A protein surface rich in glycine and alanine gives a binder few side chains to grip. The site considered here, on a bacterial inner membrane protein, posed this problem: a glycine-rich loop ran into a largely nonpolar helix, with charged residues nearby. A binder had to fit closely against small groups while accommodating exposed backbone and charge.

The target sequence, possibly a single domain of the protein, was: MFKIAIGGQLNKNEIQDCLIKYGAGKITSDIFTDMDAAMKVKNGSFDYYVGACQSGAGGALAMAYALIGRDKCATIANALAQPSEANISQLIDQGKKAFGFTNDRVENSVKALCTVLLAEK

The starting design, a helical minibinder of 65 residues, was: SVEEEQEMILRIMKKAVRAAKEESGDPKAFVRRYVEDLVNDFMPGSPVDSEEFKERLTRELEKLL

Structure prediction before any mutation:
């Protein structure tokens, strides 16, 4: 069971709907401000932070960078790249906790993230 | 628009700097690294990915210190 804190700036309800759609009953989520979501992951209450914004993942991850740490943040999709399950798996193995994506990539990003998380043992 | 996205990013980064600066031993170094990392690593290929915007962010965020 994974607990995902939804932060970022945009599309929070869509992100939550996608987490339900692709989470197979093993992924729960709550919507927060970007600051509260980052704090929930920083203090261990939630396993991962996700968020979207319009241009690149920067607006989605700005608060997570400051509160959780640069080494824990990663972009999984943007204007230059669609999400990749292989890349997401590698990022999780590296200890990443906060994932950002552009708001035109929400469903694909959440689907790919869920696929990787559900493959964890 | 590009301008609206820039204003939103600046607003968020200001809030983040206010939240984090008291925990930093070197707030100026934090701000400079923060601007470089966020723009270069998290916004590549974005319409807001410019040296002018990075300079603006650094200038505005340093005012909070």
């Amino acid at each position: 069971m994974f607990k995902i804190a939804i932060g970022g700036q945009l599309n929070k309800n869509e992100i939550q709907d996608c987490l339900i759609k692709y989470g197979a009953g093993k992924i729960t989520s709550d919507i927060f401000t970007d600051m509260d979501a980052a704090m929930k992951v920083k203090n261990g209450s939630f396993d991962y932070y996700v968020g979207a914004c319009q241009s690149g993942a920067g607006g989605a991850l700005a608060m997570a960078y400051a509160l959780i740490g640069r080494d824990k943040c990663a972009t999984i999709a943007n204007a230059l790249a669609q999400p990749s399950e292989a890349n997401i798996s590698q990022l999780i193995d590296q200890g990443k906790k906060a994932f950002g994506f552009t708001n035109d990539r929400v469903e694909n990003s959440v689907k790919a993230l869920c696929t990787v998380l559900l493959a964890e043992k | 628009s590009v301008e609206e996205e820039q204003e939103m990013i600046l607003r968020i980064m200001k809030k983040a700097v206010r939240a984090a600066k008291e925990e930093s031993g070197d707030p100026k170094a934090f701000v400079r690294r923060y601007v470089e990392d966020l723009v270069n690593d998290f916004m590549p290929g974005s319409p807001v990915d410019s040296e002018e915007f990075k300079e603006r962010l650094t200038r505005e965020l340093e005012k909070l210190l």

All structures described here, and all gains, losses and ties, were computed rather than measured. Each trial made replacements in the baseline, the best binder up to that point, and was compared with it.

## Trial 1: D37E, L38N, F42V

The replacements D37E, L38N and F42V, all in helix 2, ranked far lower than the starting design. Binder D37 had hydrogen-bonded to target Y65, L38 had rested on target G58 and A62, and F42 had lain against target L61, Y65 and C73. The variant could not be placed reliably on the target. Loss of nonpolar surface was a plausible cause, although no single replacement could be blamed.

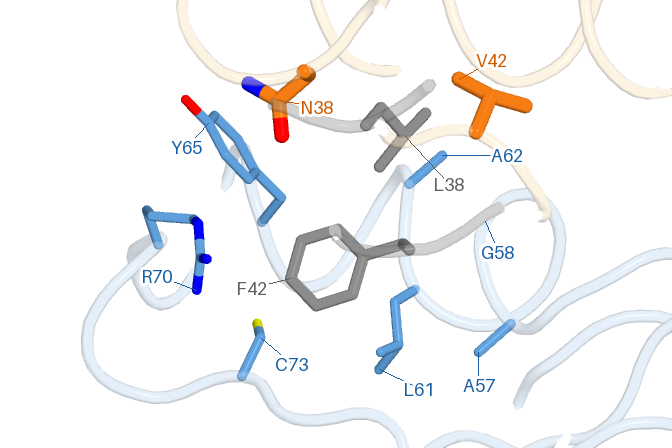
F42V and L38N are overlaid on the baseline pose near target G58, A62 and Y65, with old side chains gray, new ones orange and target residues blue. These views use one predicted model apiece and draw its polar contacts as dashes; some don't hold up in repeat predictions, and the text doesn't count them.

## Trial 2: M43Q

M43Q was predicted to impair binding severely. In the loop after helix 2, binder M43 had packed against target G58, whereas the glutamine variant had no dependable binding geometry. Since the two side chains are similar in length, the result suggested that a polar amide suited this spot poorly.

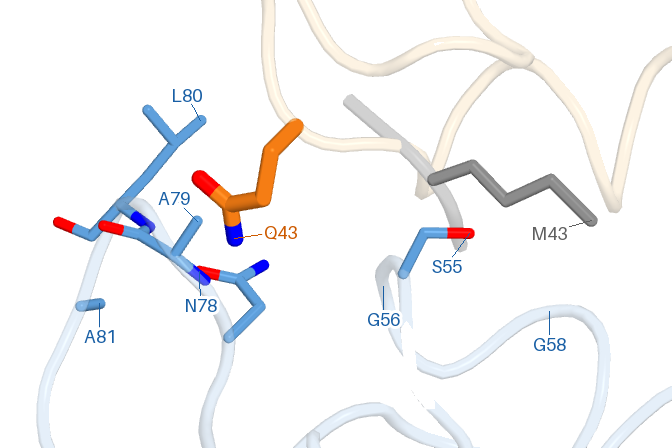
M43Q is overlaid on the baseline pose near target G56, G58 and L80.

## Trial 3: M43S

With M43S, the binder ranked far worse, and its placement was uncertain. Serine is short and polar, and probably could not cover target G58 as methionine had. Taken with glutamine, it pointed to a need for nonpolar contact from this loop position.

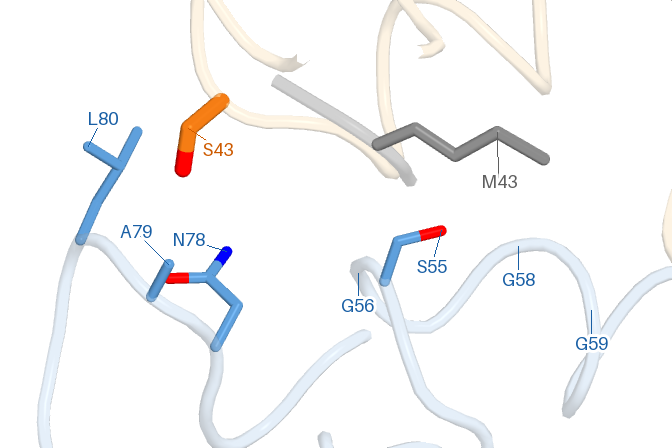
M43S is superimposed on the baseline pose beside target G58, G59 and L80.

## Trial 4: F30I, M43R

Combining F30I with M43R was expected to reduce affinity greatly. Binder F30, in helix 2, had touched target A66, and no trustworthy arrangement emerged for the variant. Arginine continued the pattern of polar residues faring badly in place of M43, but removal of the aromatic ring may also have contributed.

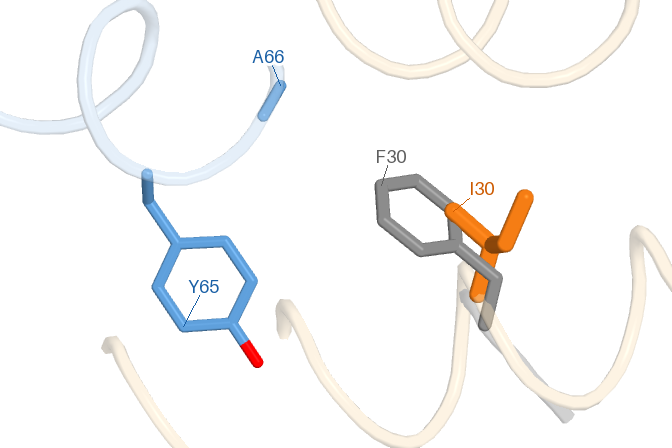
F30I is overlaid on the baseline pose next to target Y65 and A66.

## Trial 5: Y34F, F42N, V48A

The variant carrying Y34F, F42N and V48A ranked lower. In helix 2, binder Y34 had hydrogen-bonded to the backbone of target A62, which phenylalanine, lacking the hydroxyl, cannot do. F42N removed a ring from beside target Y65, while binder V48, in the loop, had only grazed target S55. The new contacts were uncertain, and the effects could not be separated.

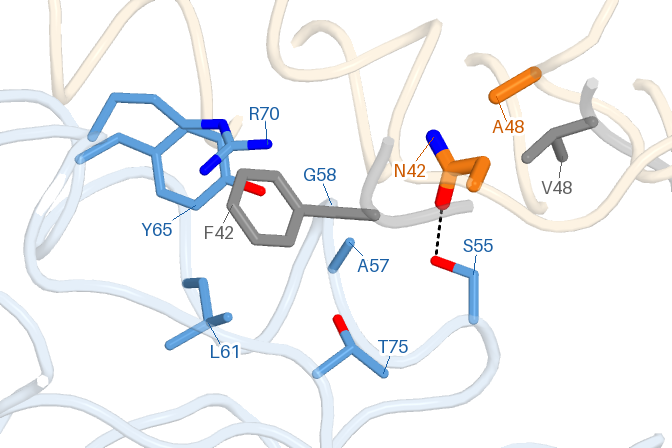
F42N and V48A are shown with target S55, A57, G58 and Y65.

## Trial 6: K15I, A19W, D37F

Together, K15I, A19W and D37F were predicted to impair binding greatly. Isoleucine could not preserve the salt bridge from binder K15, in helix 1, to target D34, nor phenylalanine the hydrogen bond from binder D37 to target Y65. Tryptophan added bulk where binder A19 had brushed target M35 and L67. No reliable complex resulted, so the extra hydrophobic surface apparently did not compensate.

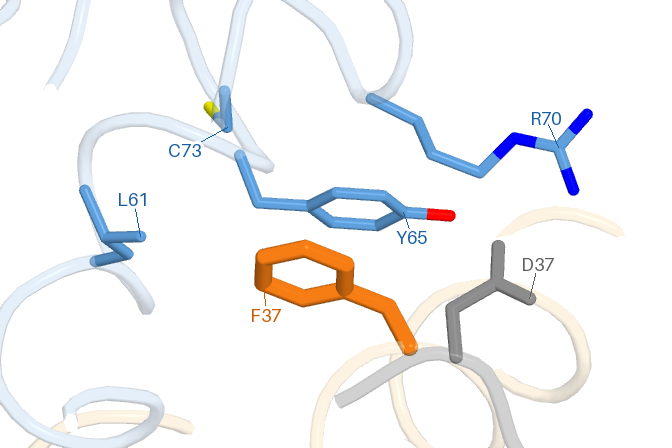
D37F is shown near target L61, Y65, R70 and C73.

## Trial 7: E5W, D37W, S46T

E5W, D37W and S46T ranked far worse as a set. Binder E5 in helix 1 and S46 in the loop had both hydrogen-bonded to target S55, and binder D37 to target Y65. Large indole rings may have fitted these polar sites poorly, but the variant's position was too uncertain to tell.

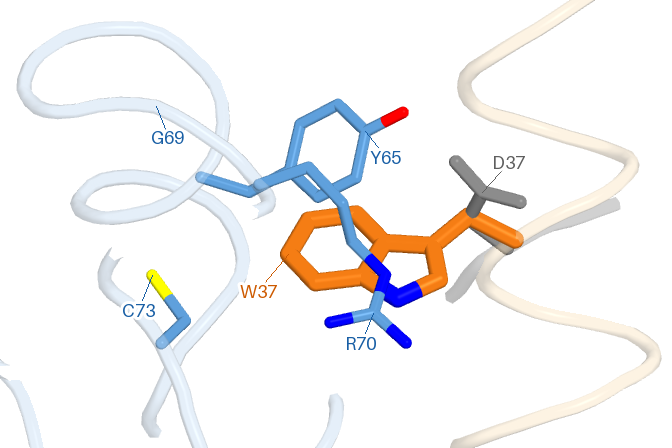
D37W is laid onto the baseline pose near target Y65, G69 and R70.

## Trial 8: E5H

E5H ranked about level with the baseline and was not retained. Histidine lay against target Q54 and S55 without the glutamate's hydrogen bonds to S55, and binder S46 lost its bond to that serine too. Those bonds may have been worth little, as is common where water competes, or the new packing may have offset their loss.

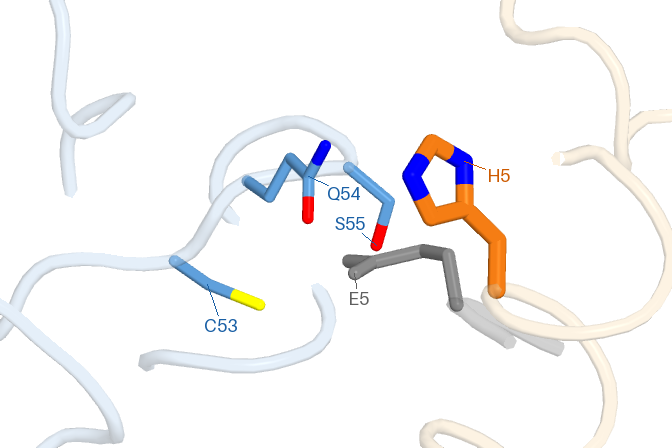
E5H is shown beside target C53, Q54 and S55.

## Trial 9: F30W, L38M, F42N

The combination of F30W, L38M and F42N was expected to enhance affinity, and it became the baseline. Binder W30 kept the contact with target A66. The flexible M38 retained leucine's contacts with target G58 and A62 and also reached Y65. Binder N42 gave up the phenyl ring's packing, but lay against target A57 and hydrogen-bonded to the backbone of G58.

Elsewhere, target Y65 exchanged its hydrogen bond with binder D37 for one with D41, and binder Y34 gained contact with target A66. Binder E5 lost its bond to the target S55 backbone, and binder M8 its packing against target Q9. A better overall fit of helix 2 was a reasonable inference. F42N had also appeared in the lower-ranked trial 5, so its own contribution remained unclear.

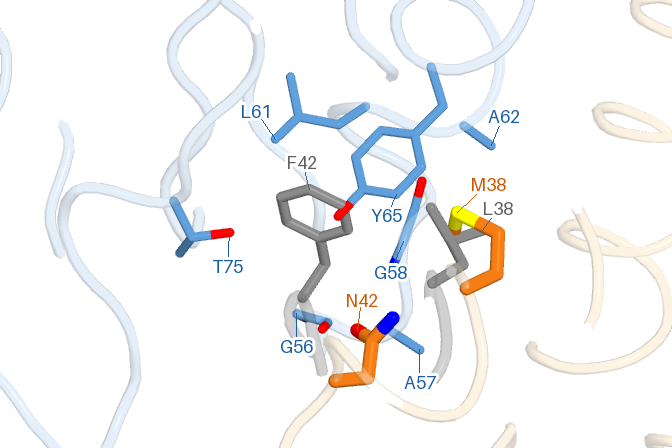
F42N and L38M are shown with target A57, G58, A62 and Y65.

## Trial 10: I9R

I9R ranked far lower than the new baseline. Binder I9, in helix 1, had sat against target A57, and the arginine variant found no convincing placement. A long, charged side chain was probably hard to accommodate against a loop that offered no opposite charge.

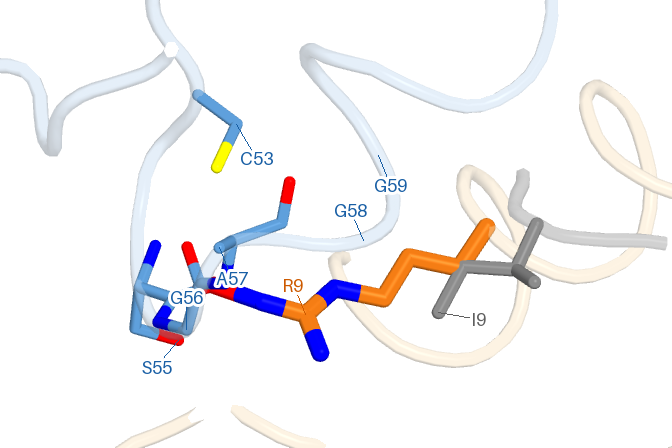
I9R is shown near target S55, G56, A57 and G58.

## Trial 11: M8D, W30F

M8D with the reversion W30F was predicted to improve binding, and both were carried forward. Binder M8, in helix 1, had only skimmed target Q9 and G59, and aspartate made no persistent contact. Phenylalanine touched target A66 just as tryptophan had. These contacts did not explain the gain.

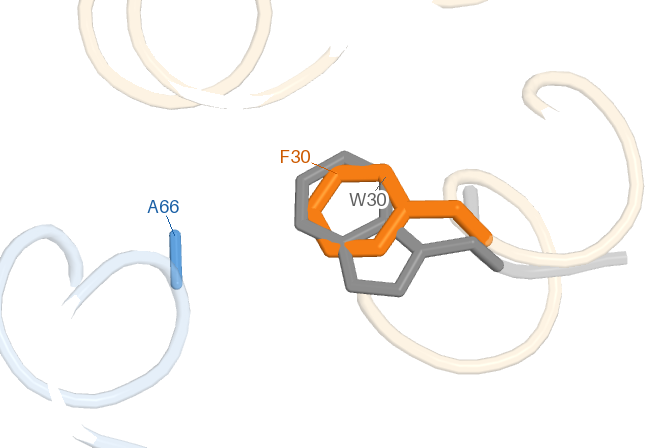
W30F is shown against target A66.

## Trial 12: D37M, V48M

The pair D37M and V48M was expected to reduce affinity sharply. In this baseline, binder D37 lay against target Y65 and formed a salt bridge with target R70, whereas binder V48 scarcely reached target A57. Losing the charge pair was the simplest explanation, though the variant's contacts were unresolved and V48M could have shared the blame.

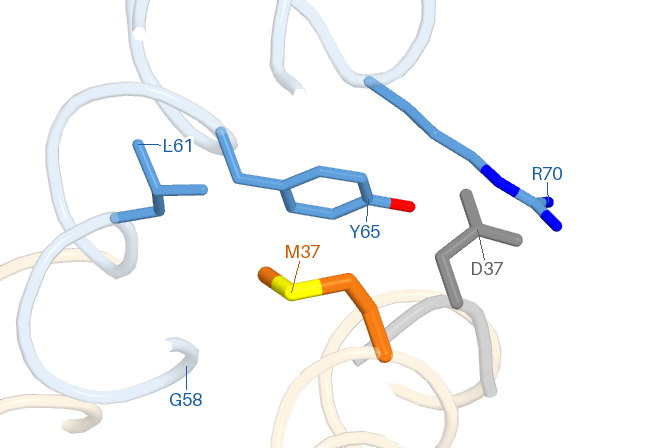
D37M is shown with target L61, Y65 and R70.

## Trial 13: N42W, S46D

With N42W and S46D, the design ranked far worse. Binder N42 had contacted target A57 and G58 and, in this baseline, hydrogen-bonded to target Y65. Tryptophan packed against A57 and bonded to its backbone, but lost the other partners. Binder D46 placed a charge at the fringe of target S55, G56 and A57. Either change might have outweighed the contacts gained elsewhere by binder E5 and Y34.

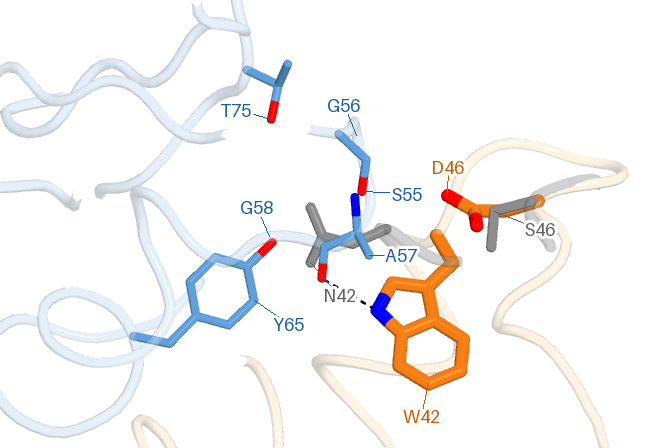
N42W and S46D are shown near target S55, A57, G58 and Y65.

## Trial 14: Y34T

Y34T alone was predicted to impair binding severely. The binder's tyrosine had covered target Y65 and A66 while hydrogen-bonding to the backbone of A62. The variant had no well-defined bound position. Threonine also carries a hydroxyl, but presumably lacked both the reach and the broad face of the ring.

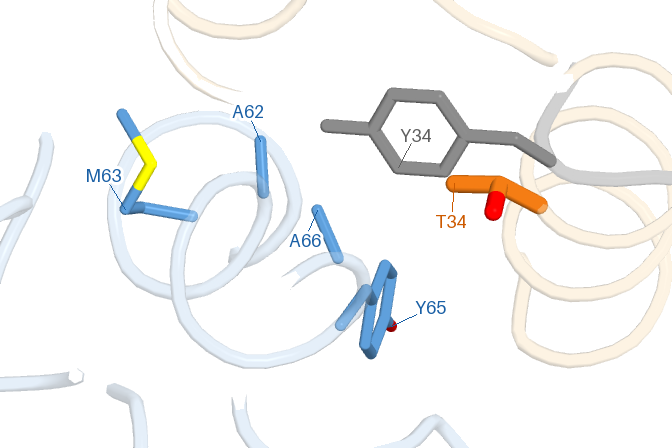
Y34T is shown beside target A62, M63, Y65 and A66.

## Trial 15: K15I, A19L, E23N

The helix 1 replacements K15I, A19L and E23N ranked far lower. They removed the charges that had paired binder K15 with target D34 and binder E23 with target K42, and enlarged an alanine already touching target M35. New contacts could not be assigned. As in trial 6, lost charge pairing and crowding were both possible causes.

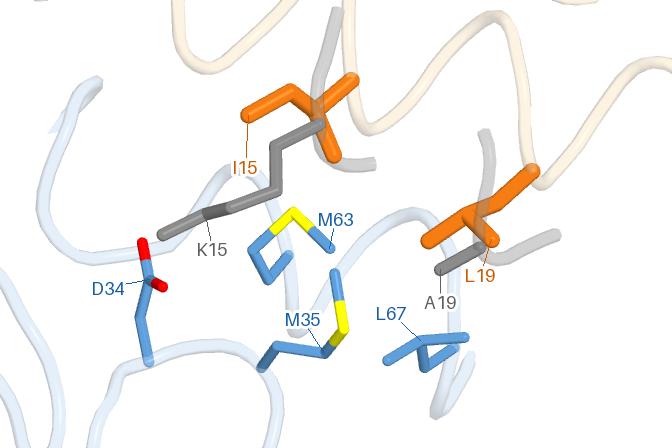
K15I and A19L are shown with target D34, M35, M63 and L67.

## Trial 16: I12L, Y34W

I12L together with Y34W was expected to reduce affinity greatly. Binder I12, in helix 1, had fitted against target Q9 and A62, and binder Y34 had bonded to the backbone of that same alanine. Leucine moves a branch point, and tryptophan changes both the ring's size and the hydrogen-bond donor's position. Although no reliable complex was obtained, the result suggested that shape mattered beyond chemical class.

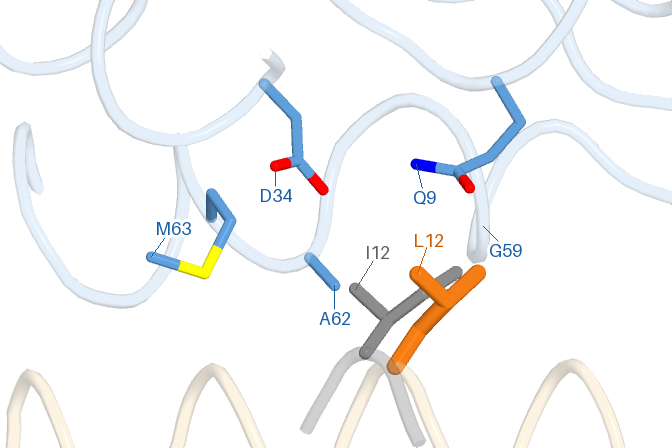
I12L is shown among target Q9, G59, A62 and M63.

## Trial 17: R11S, A20M, M38S

The variant with R11S, A20M and M38S ranked far worse. Binder R11 had hardly met the target, and S11 made no lasting contact. Binder M20 pressed on target L67, which alanine had only brushed, while S38 kept target Y65 but lost G58 and A62. The binder shifted, and its D37 lost the salt bridge to target R70. Adding bulk to one helix while removing it from the other may have unseated the interface.

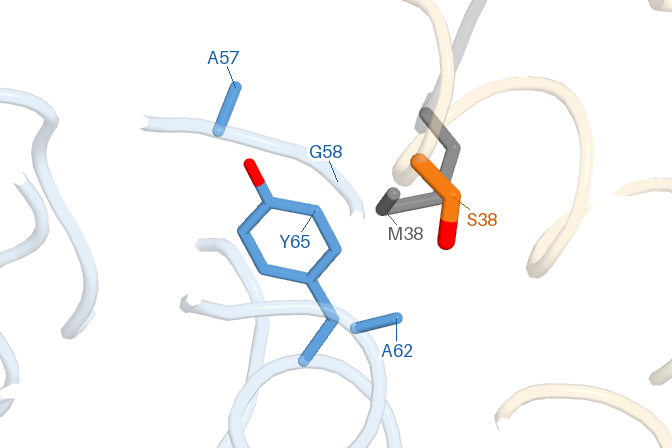
M38S is shown with target A57, G58, A62 and Y65.

## Trial 18: D49G

D49G ranked higher and was kept. Neither residue at this binder loop position made steady contact with the target. Elsewhere, binder I9 gained contact with target G58 and binder A19 with target L67, while binder E5 traded its hydrogen bond to target S55 for simple packing. The effect was presumably indirect, perhaps arising from glycine's backbone freedom or the removal of a charge.

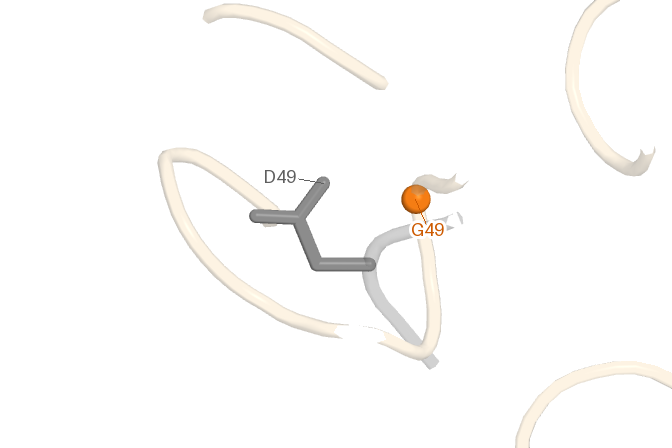
D49G is shown with no target residue near enough to be drawn.

## The resulting design and its interface

The best design came from trial 18. It carried M8D, L38M, F42N and D49G, ranked far higher than the start, and had a confidently predicted interface.

Its sequence was: SVEEEQEDILRIMKKAVRAAKEESGDPKAFVRRYVEDMVNDNMPGSPVGSEEFKERLTRELEKLL

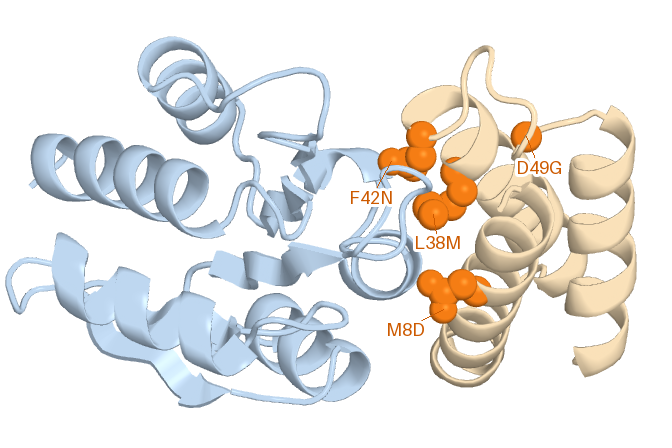
The whole final complex is shown with the target pale blue, the binder pale orange and the side chains that differ from the start as orange spheres.

The predictions favored closely fitted side chains over the target's small residues. The clearest evidence came from single replacements, which supported tyrosine at binder position 34, reaching the backbone of target A62, and nonpolar residues at binder positions 9 and 43, against target A57 and G58. Combined replacements gave less direct support to binder I12, an aromatic ring at position 30, M38 paired with N42, and small residues at positions 19 and 20.

Around this center, the favored designs kept complementary charges: binder K15 with target D34, binder E23 with target K42, and binder D37 and D41 with target R70, although none was tested alone. Away from direct contact, glycine was preferred to aspartate at binder position 49, and at the edge of the site the hydrogen bonds to target S55 appeared dispensable. The predictions argued against placing polar side chains at binder positions 9 and 43, shortening Y34, or exchanging the surrounding charges for hydrophobic bulk.